Substitutions in a minibinder against a DUF309 protein

The target was a DUF309 domain-containing protein from the Bacteroidota/Chlorobiota group.

Target sequence: MIFSEQDTSDFNLGIKLFNEQQFWHAHEAWEAIWRRHPEEERVFLQGLIQLAAAYHHYISRRSFRGMVNNFKKAQSKLELFPAEYCGVKVAQLVDAINIVLELIERRGLKGFDELEAIEIVKIN

Starting binder: SQPLSDEQLIPIYTRLVEEYEASQRRKAAGLPDPDDEDDPFAEFNAKARRIHAEIAREELRRLQ

Structure prediction before any mutation:
Amino acid sequence: MIFSEQDTSDFNLGIKLFNEQQFWHAHEAWEAIWRRHPEEERVFLQGLIQLAAAYHHYISRRSFRGMVNNFKKAQSKLELFPAEYCGVKVAQLVDAINIVLELIERRGLKGFDELEAIEIVKIN
Amino acid sequence: SQPLSDEQLIPIYTRLVEEYEASQRRKAAGLPDPDDEDDPFAEFNAKARRIHAEIAREELRRLQ
Repeated sequence: MIFSEQDTSDFNLGIKLFNEQQFWHAHEAWEAIWRRHPEEERVFLQGLIQLAAAYHHYISRRSFRGMVNNFKKAQSKLELFPAEYCGVKVAQLVDAINIVLELIERRGLKGFDELEAIEIVKIN
Repeated sequence: SQPLSDEQLIPIYTRLVEEYEASQRRKAAGLPDPDDEDDPFAEFNAKARRIHAEIAREELRRLQ
């Protein structure tokens, strides 16, 4: 990974905000890195941003479809990375997404009214 | 840190191109793009998807 000191600071800030469930602000921190260096190796950051977006929709109850779509996009990107990458236990994130998506698909859930409480994963 | 190998990058780049092309096919058919509806992140995601696909196509040509 070729993060500058600023990129490293923003990356770690994003993790802290994500773990505090401040998902909108976590995405802003990671987006700042992405905007400075929109190179291919930043695809991992897009996966994390989409995971944050999914949980943002979940806690706000704003868009069930937005939550599902962002979970699917995050899964699509993160599942291709090593089990641990950039100090993040990526496999744990993918597992958490899979659990939620399998529940939604298996039961044909269409809205928050039908969705039981899901675990909001931590990035450790 | 540990950079990704070409073998790890090929499936990632392939996925990015496929996702963007699927999105473009939906738009060409006049269908809504699920990623863009009811999503305050939609503008960022659409821009990122386009840029990533452009870079991915270029890199896939070099790797294959």

All structures and outcomes here are computed predictions, and none was measured experimentally.

1. Leu16, in the binder's first helix, packed against the target's Val43 and was changed to Pro. Predicted affinity was about the same, and the starting design remained the incumbent. The proline only grazed Val43, and the binder's Arg15 lost a hydrogen bond to the target's Ser76. Proline usually strains a helix, so this tolerance suggested that the leucine contributed little.

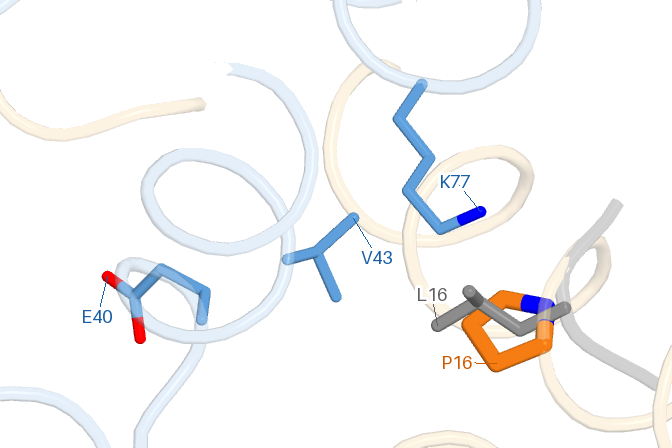
Leu16 to Pro near the target's Glu40, Val43 and Lys77, with the old side chain gray, the new one orange and target residues blue. Throughout, dashed lines are the polar contacts of just the one model drawn; the text counts only contacts that most of the models share.

2. The neighboring substitution, Arg15 to Glu, replaced a side chain that hydrogen-bonded to the target's Ser76, formed a salt bridge with Glu79 and lay against Leu80. The variant scored below the incumbent. It could not be placed reliably on the target, but the charge reversal probably turned attraction to Glu79 into repulsion.

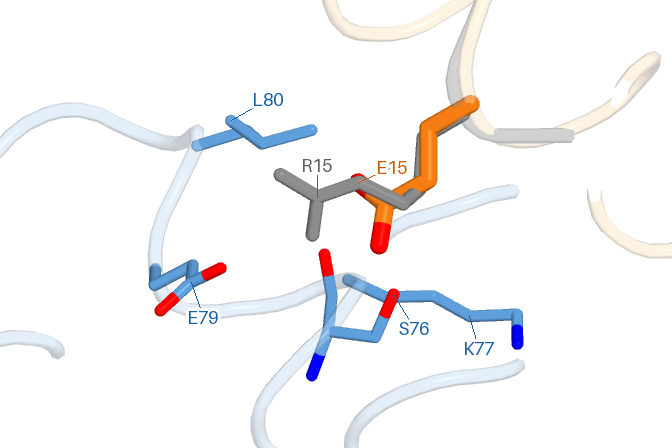
Arg15 to Glu, laid onto the earlier design's pose, with the target's Ser76, Lys77, Glu79 and Leu80.

3. This variant combined Ser1 to Val, Leu16 to Tyr and Glu37 to Gln. Ser1 had brushed the target's Met1 and Ile2, Leu16 had rested on Val43, and Glu37, in the loop between the binder's helices, had no steady partner. Predicted binding was weaker. The pose was uncertain, and no single substitution could be blamed.

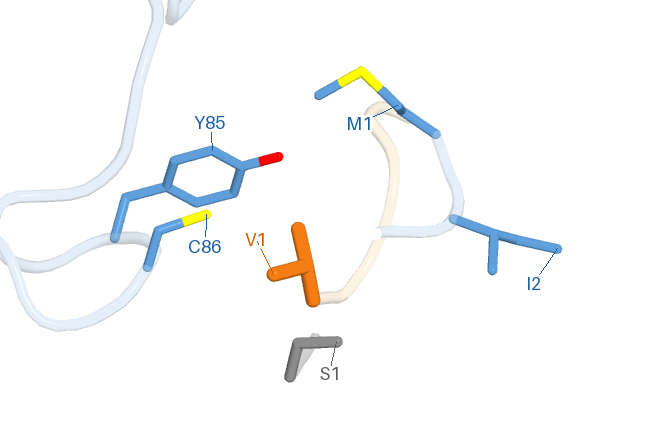
Ser1 to Val with the target's Met1, Ile2, Tyr85 and Cys86.

4. Leu4 to Met came with Asp39 to Met and Ala48 to Leu. Leu4, in the binder's N-terminal tail, had nestled against the target's Phe81, Pro82 and Tyr85; Asp39, in the loop, had hydrogen-bonded to His57 and Asn70; and Ala48, in the second helix, had sat on Trp34. The combination was predicted to be harmful. No dependable pose emerged, though lost hydrogen bonds at 39 and crowding at 48 were both plausible causes.

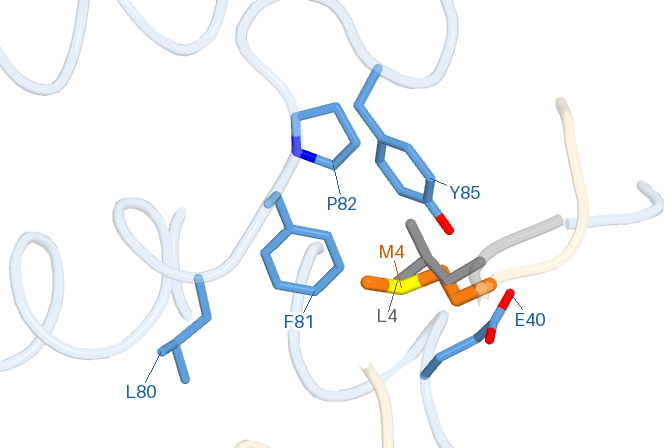
Leu4 to Met with the target's Leu80, Phe81, Pro82 and Tyr85.

5. Pro40 to Glu altered the end of the binder's loop, where the proline lay against the target's Trp24 and His57. Predicted affinity was much higher, and this variant became the incumbent. The glutamate still touched Trp24 and added a salt bridge to the target's Arg62, while the binder's Phe41 picked up the contact with His57. The likely benefit was a side chain that could reach polar partners while preserving the packing, perhaps helped by a freer backbone.

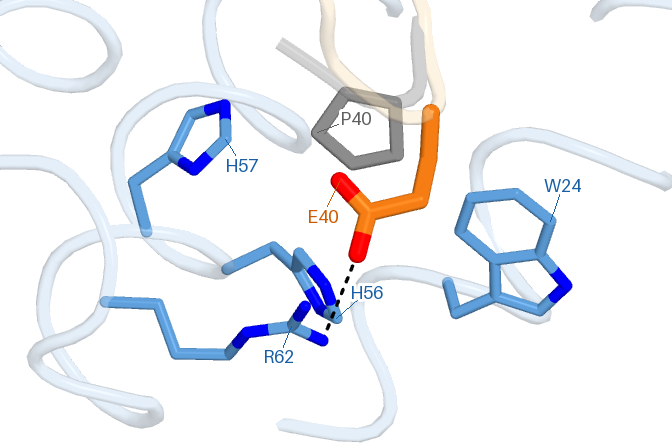
Pro40 to Glu with the target's Trp24, His56, His57 and Arg62.

6. In the binder's first helix, Glu19 hydrogen-bonded to the target's Ser76; the substitution was Glu19 to Lys. This variant was expected to be a weaker binder. The lysine found no lasting partner, and the binder's Asp35 no longer packed against the target's Lys73. With Lys73 and Lys77 nearby, the surface was probably unwelcoming to another positive charge.

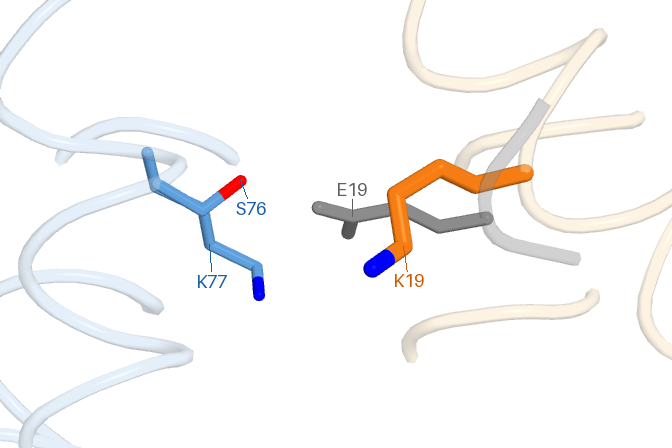
Glu19 to Lys with the target's Ser76 and Lys77.

7. Ile55 to Phe enlarged a residue in the binder's second helix that leaned on the target's Glu39. It was predicted to be helpful and was carried forward. The ring packed on the same glutamate, while elsewhere the binder's Glu19 gained a salt bridge to the target's Lys73 and Asp35 lost its packing on that lysine. The local contacts did not really explain the gain.

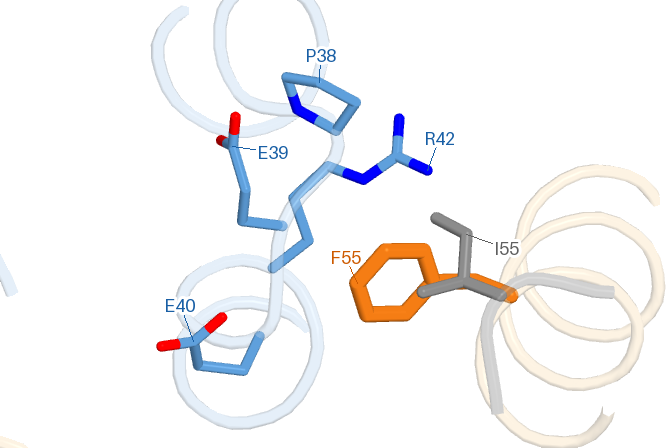
Ile55 to Phe with the target's Pro38, Glu39, Glu40 and Arg42.

8. Leu16 to Arg, Phe41 to Tyr and Ala48 to Val were made together. Leu16 had touched the target's Val43, Phe41 had been surrounded by Trp24, His27, Ala53, His56 and His57, and Ala48 had rested on Trp34 and Gln46. The variant scored far below the incumbent. Its placement was unreliable, so the cause stayed open: a hydroxyl in the pocket around 41, a branched side chain at 48 or a positive charge at 16 could each have been costly.

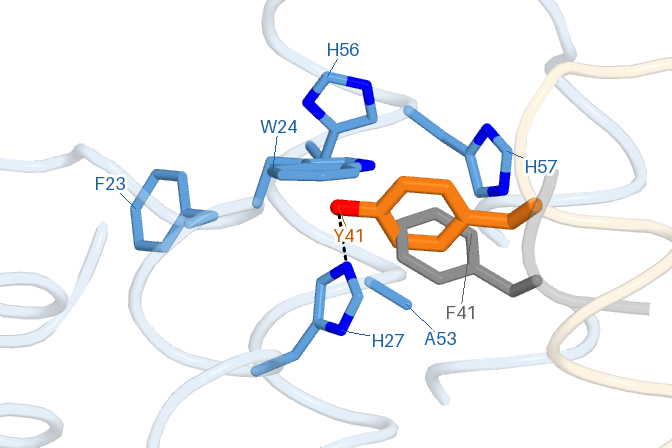
Phe41 to Tyr with the target's Trp24, His27, Ala53, His56 and His57.

9. Three substitutions fell in the binder's second helix: Lys47 to Glu, Ala56 to Gly and Glu59 to Gln. Lys47 had stood close to the target's like-charged Arg35, and the other two had no steady contacts. Predicted binding was stronger, and all three entered the incumbent. Glu47 formed a salt bridge with Arg35, while Gly56 and Gln59 stayed unengaged. The binder's Ile51 also settled on the target's Trp34, and Leu16 on Lys77. Exchanging repulsion for attraction was the likeliest explanation, although Glu47 was never tested alone.

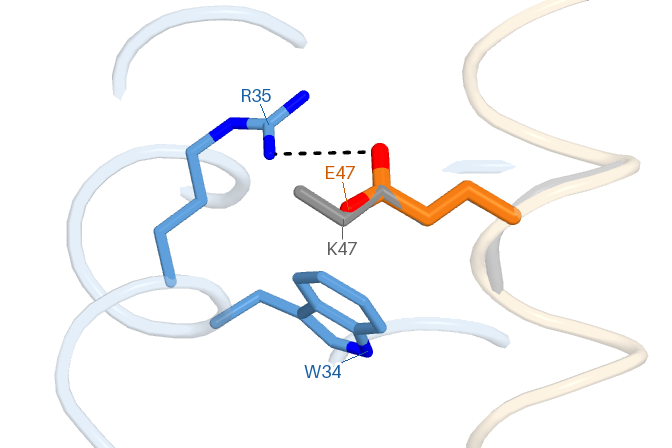
Lys47 to Glu with the target's Trp34 and Arg35.

10. The binder's His52, in the same helix, hydrogen-bonded to the target's Trp34 and packed against Trp34, Val43 and Gln46. Changing His52 to Thr gave lower predicted affinity. Threonine made a hydrogen bond to Gln46 but kept none of the packing, and was probably too small to fill the ring's place.

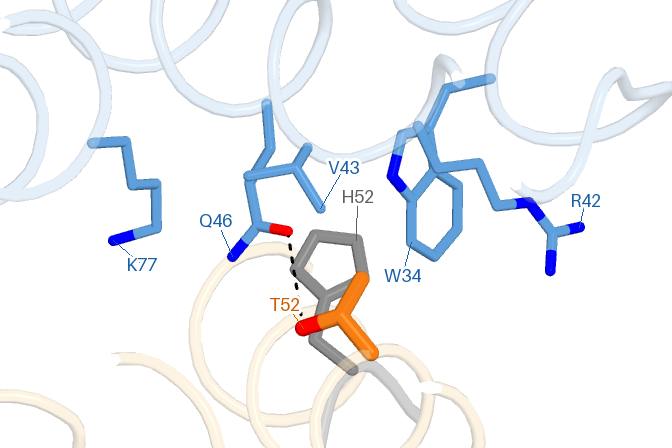
His52 to Thr with the target's Trp34, Arg42, Val43 and Gln46.

11. His52 to Asp put an acid at that same site among the target's Trp34, Val43 and Gln46. The variant scored below the incumbent. Aspartate retained both the hydrogen bond and the packing with Trp34, and even formed a salt bridge with the target's Arg42, but it no longer packed on Val43 or Gln46. Together with the threonine, this suggested that filling the site mattered more than adding a polar contact.

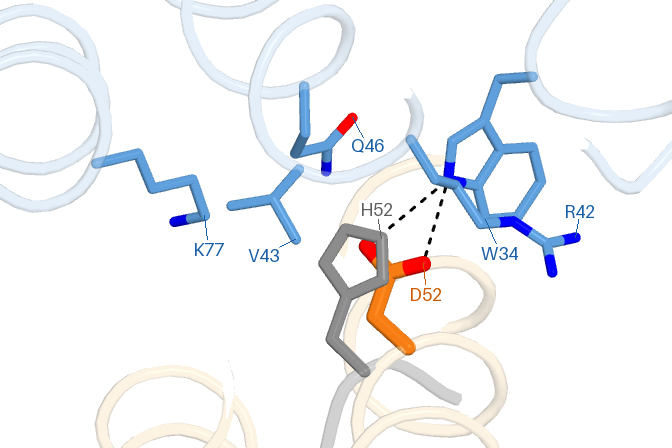
His52 to Asp with the target's Trp34, Arg42, Val43 and Gln46.

12. Asp39 to Asn removed the charge from a binder loop residue that both packed against and hydrogen-bonded to the target's His57. The substitution was predicted to be harmful. Asparagine kept the packing but lost the hydrogen bond, presumably because the amide was a poorer acceptor than the carboxylate. Backbone hydrogen bonds from the binder's Asp33 and Pro34 to the target's Arg65 also disappeared.

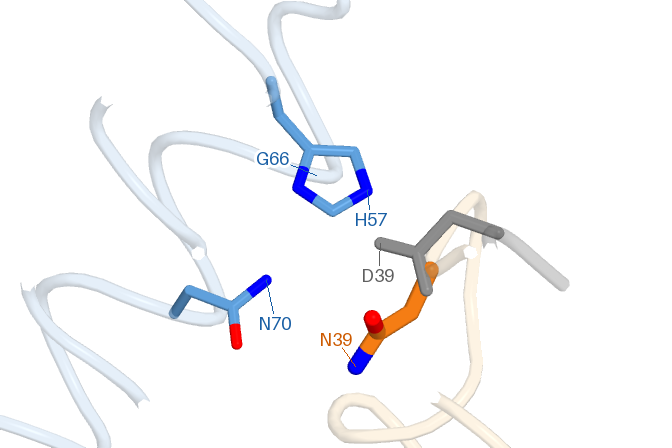
Asp39 to Asn with the target's His57, Gly66 and Asn70.

13. Phe44, in the binder's second helix, lay across the target's Glu31, Trp34, Arg35 and Ile49. With Phe44 to Ser, predicted binding was weaker. The serine made only glancing contact with the target's His27 and Glu31, probably leaving bare the surface that the ring had buried.

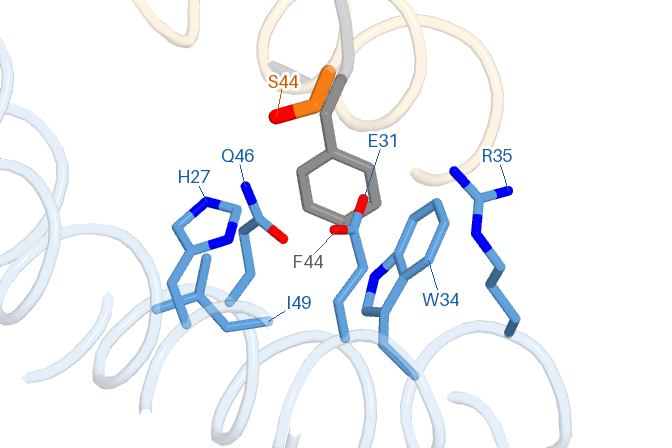
Phe44 to Ser with the target's His27, Glu31, Trp34, Arg35 and Ile49.

14. One turn along the binder's helix, Ala48 to Trp replaced a methyl group tucked against the target's Trp34 and Gln46. Predicted affinity was much lower. The indole touched both residues and reached Lys77 as well, while the binder's Leu16 lost its contact with that lysine. The bulk probably disturbed a close fit between the helix and the target. The earlier variants containing Leu or Val here agreed with that reading, although both carried other substitutions.

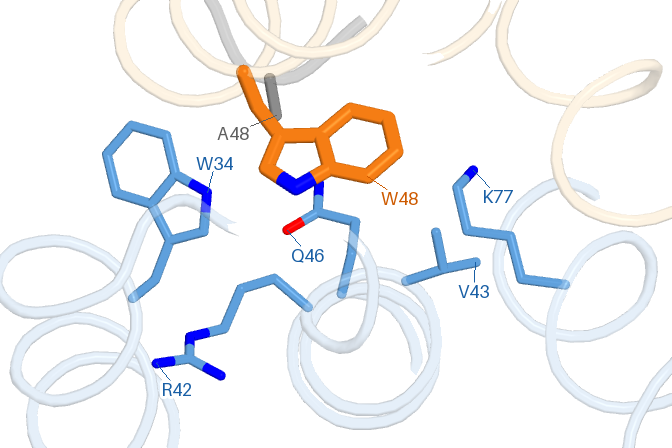
Ala48 to Trp with the target's Trp34, Gln46 and Lys77.

15. This variant joined Arg15 to Met, Leu16 to Met and Glu40 to Gln. Arg15 had engaged the target's Ser76, Glu79 and Leu80, Leu16 had touched Val43 and Lys77, and Glu40, in this incumbent, had hydrogen-bonded to His56. The result was expected to be a weaker binder. Met15 packed on Lys77 and Leu80 but made neither the hydrogen bond nor the salt bridge. Met16 kept Val43, and Gln40 touched Trp24 and hydrogen-bonded to His56 and Arg62. The arginine's lost polar contacts were a likely cause, though not an isolated one.

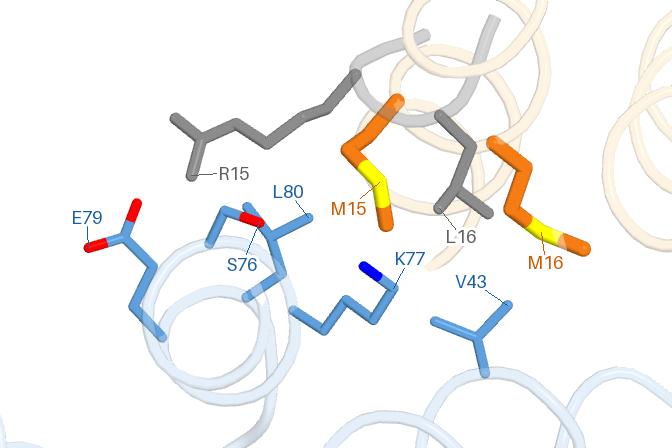
Arg15 to Met and Leu16 to Met with the target's Val43, Ser76, Lys77, Glu79 and Leu80.

16. Pro3 to Asn accompanied Glu47 to Asp and Phe55 to Gln. Pro3 had only skimmed the target's Glu40, and Phe55 its Pro38, whereas Glu47 had paired with Arg35. Together they were predicted to be harmful. Asn3 and Gln55 remained marginal, and Asp47 had no steady partner. Being one methylene shorter, the aspartate may have failed to reach Arg35, though the other substitutions could have contributed.

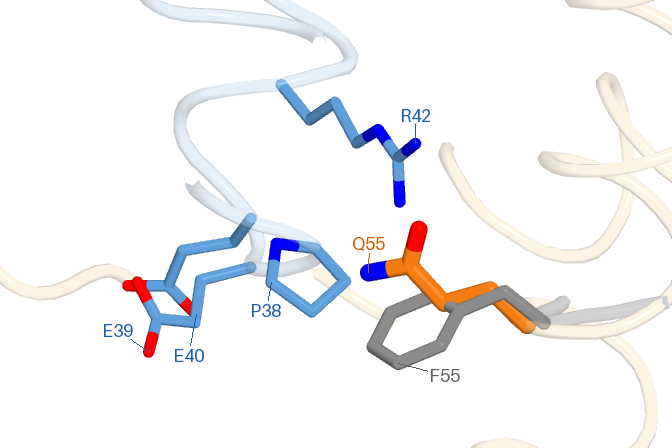
Phe55 to Gln with the target's Pro38, Glu39, Glu40 and Arg42.

17. The binder received Leu9 to His, Pro34 to Ser and Glu40 to His. Leu9, in the first helix, had packed on the target's own Glu40; the backbone of Pro34 had hydrogen-bonded to Arg65; and the binder's Glu40 had bonded to His56. The variant scored below the incumbent. His9 had no stable contact, the Ser34 backbone bonded to the target's Asn69 instead, and His40 packed on Trp24 without a hydrogen bond. Any of these shifts might have accounted for the drop.

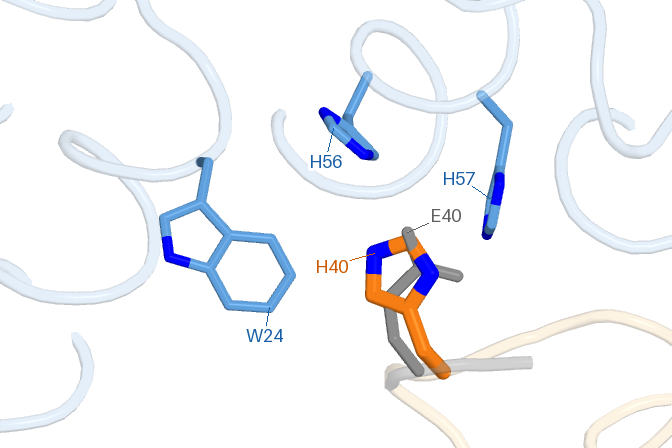
The binder's Glu40 to His with the target's Trp24, His56 and His57.

18. Glu19 to Thr shortened and neutralized a binder side chain that formed a salt bridge with the target's Lys73 and a hydrogen bond with Ser76. Predicted binding was weaker. Like the lysine before it, threonine held no steady contact, suggesting that the position needed both reach and negative charge.

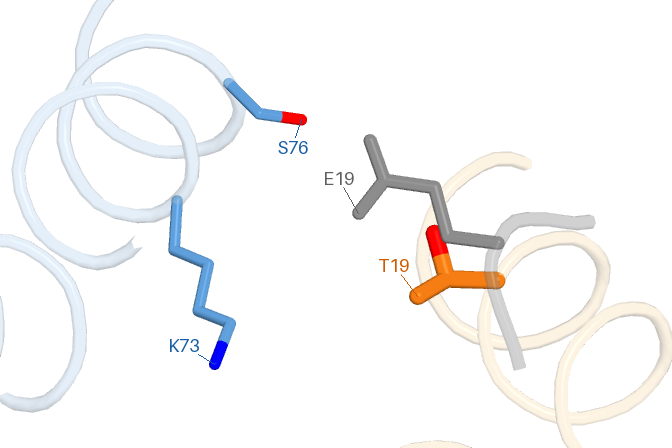
Glu19 to Thr with the target's Lys73 and Ser76.

The best design was variant 9, carrying Pro40 to Glu, Lys47 to Glu, Ile55 to Phe, Ala56 to Gly and Glu59 to Gln. It scored far above the starting design, and its interface was modelled with confidence.

Final binder: SQPLSDEQLIPIYTRLVEEYEASQRRKAAGLPDPDDEDDEFAEFNAEARRIHAEFGREQLRRLQ

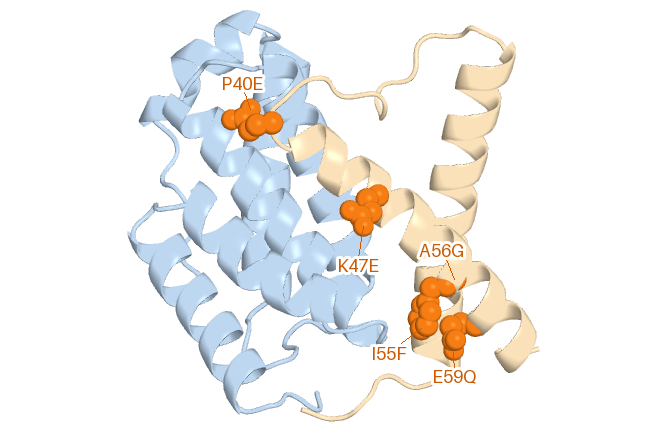
The final complex, with the target pale blue, the binder pale orange and the side chains that differ from the start as orange spheres.

The predictions favored a binder whose second helix fitted closely around the target's Trp34, with a large hydrophobic ring at 44, a small side chain at 48 and histidine at 52 reaching Val43 and Gln46. The binder's Phe41 filled the neighboring pocket at the target's Trp24 and His27, while Leu4 and Ile12 covered the patch around Phe81, although none of these three was tested alone. Phe was preferred to Ile at 55 for unclear reasons, and position 16 appeared forgiving, at least of proline.

Around this core, the predictions favored complementary polar and charged side chains on the binder: Arg15 for the target's Ser76 and Glu79, Glu19 for Lys73 and Ser76, Asp39 for His57, Glu40 near His56 and Arg62, and probably Glu47 for Arg35. They argued against bulk at 48, smaller side chains at 44 or 52, charge reversal at 15 or 19, and neutral replacements at 19 or 39.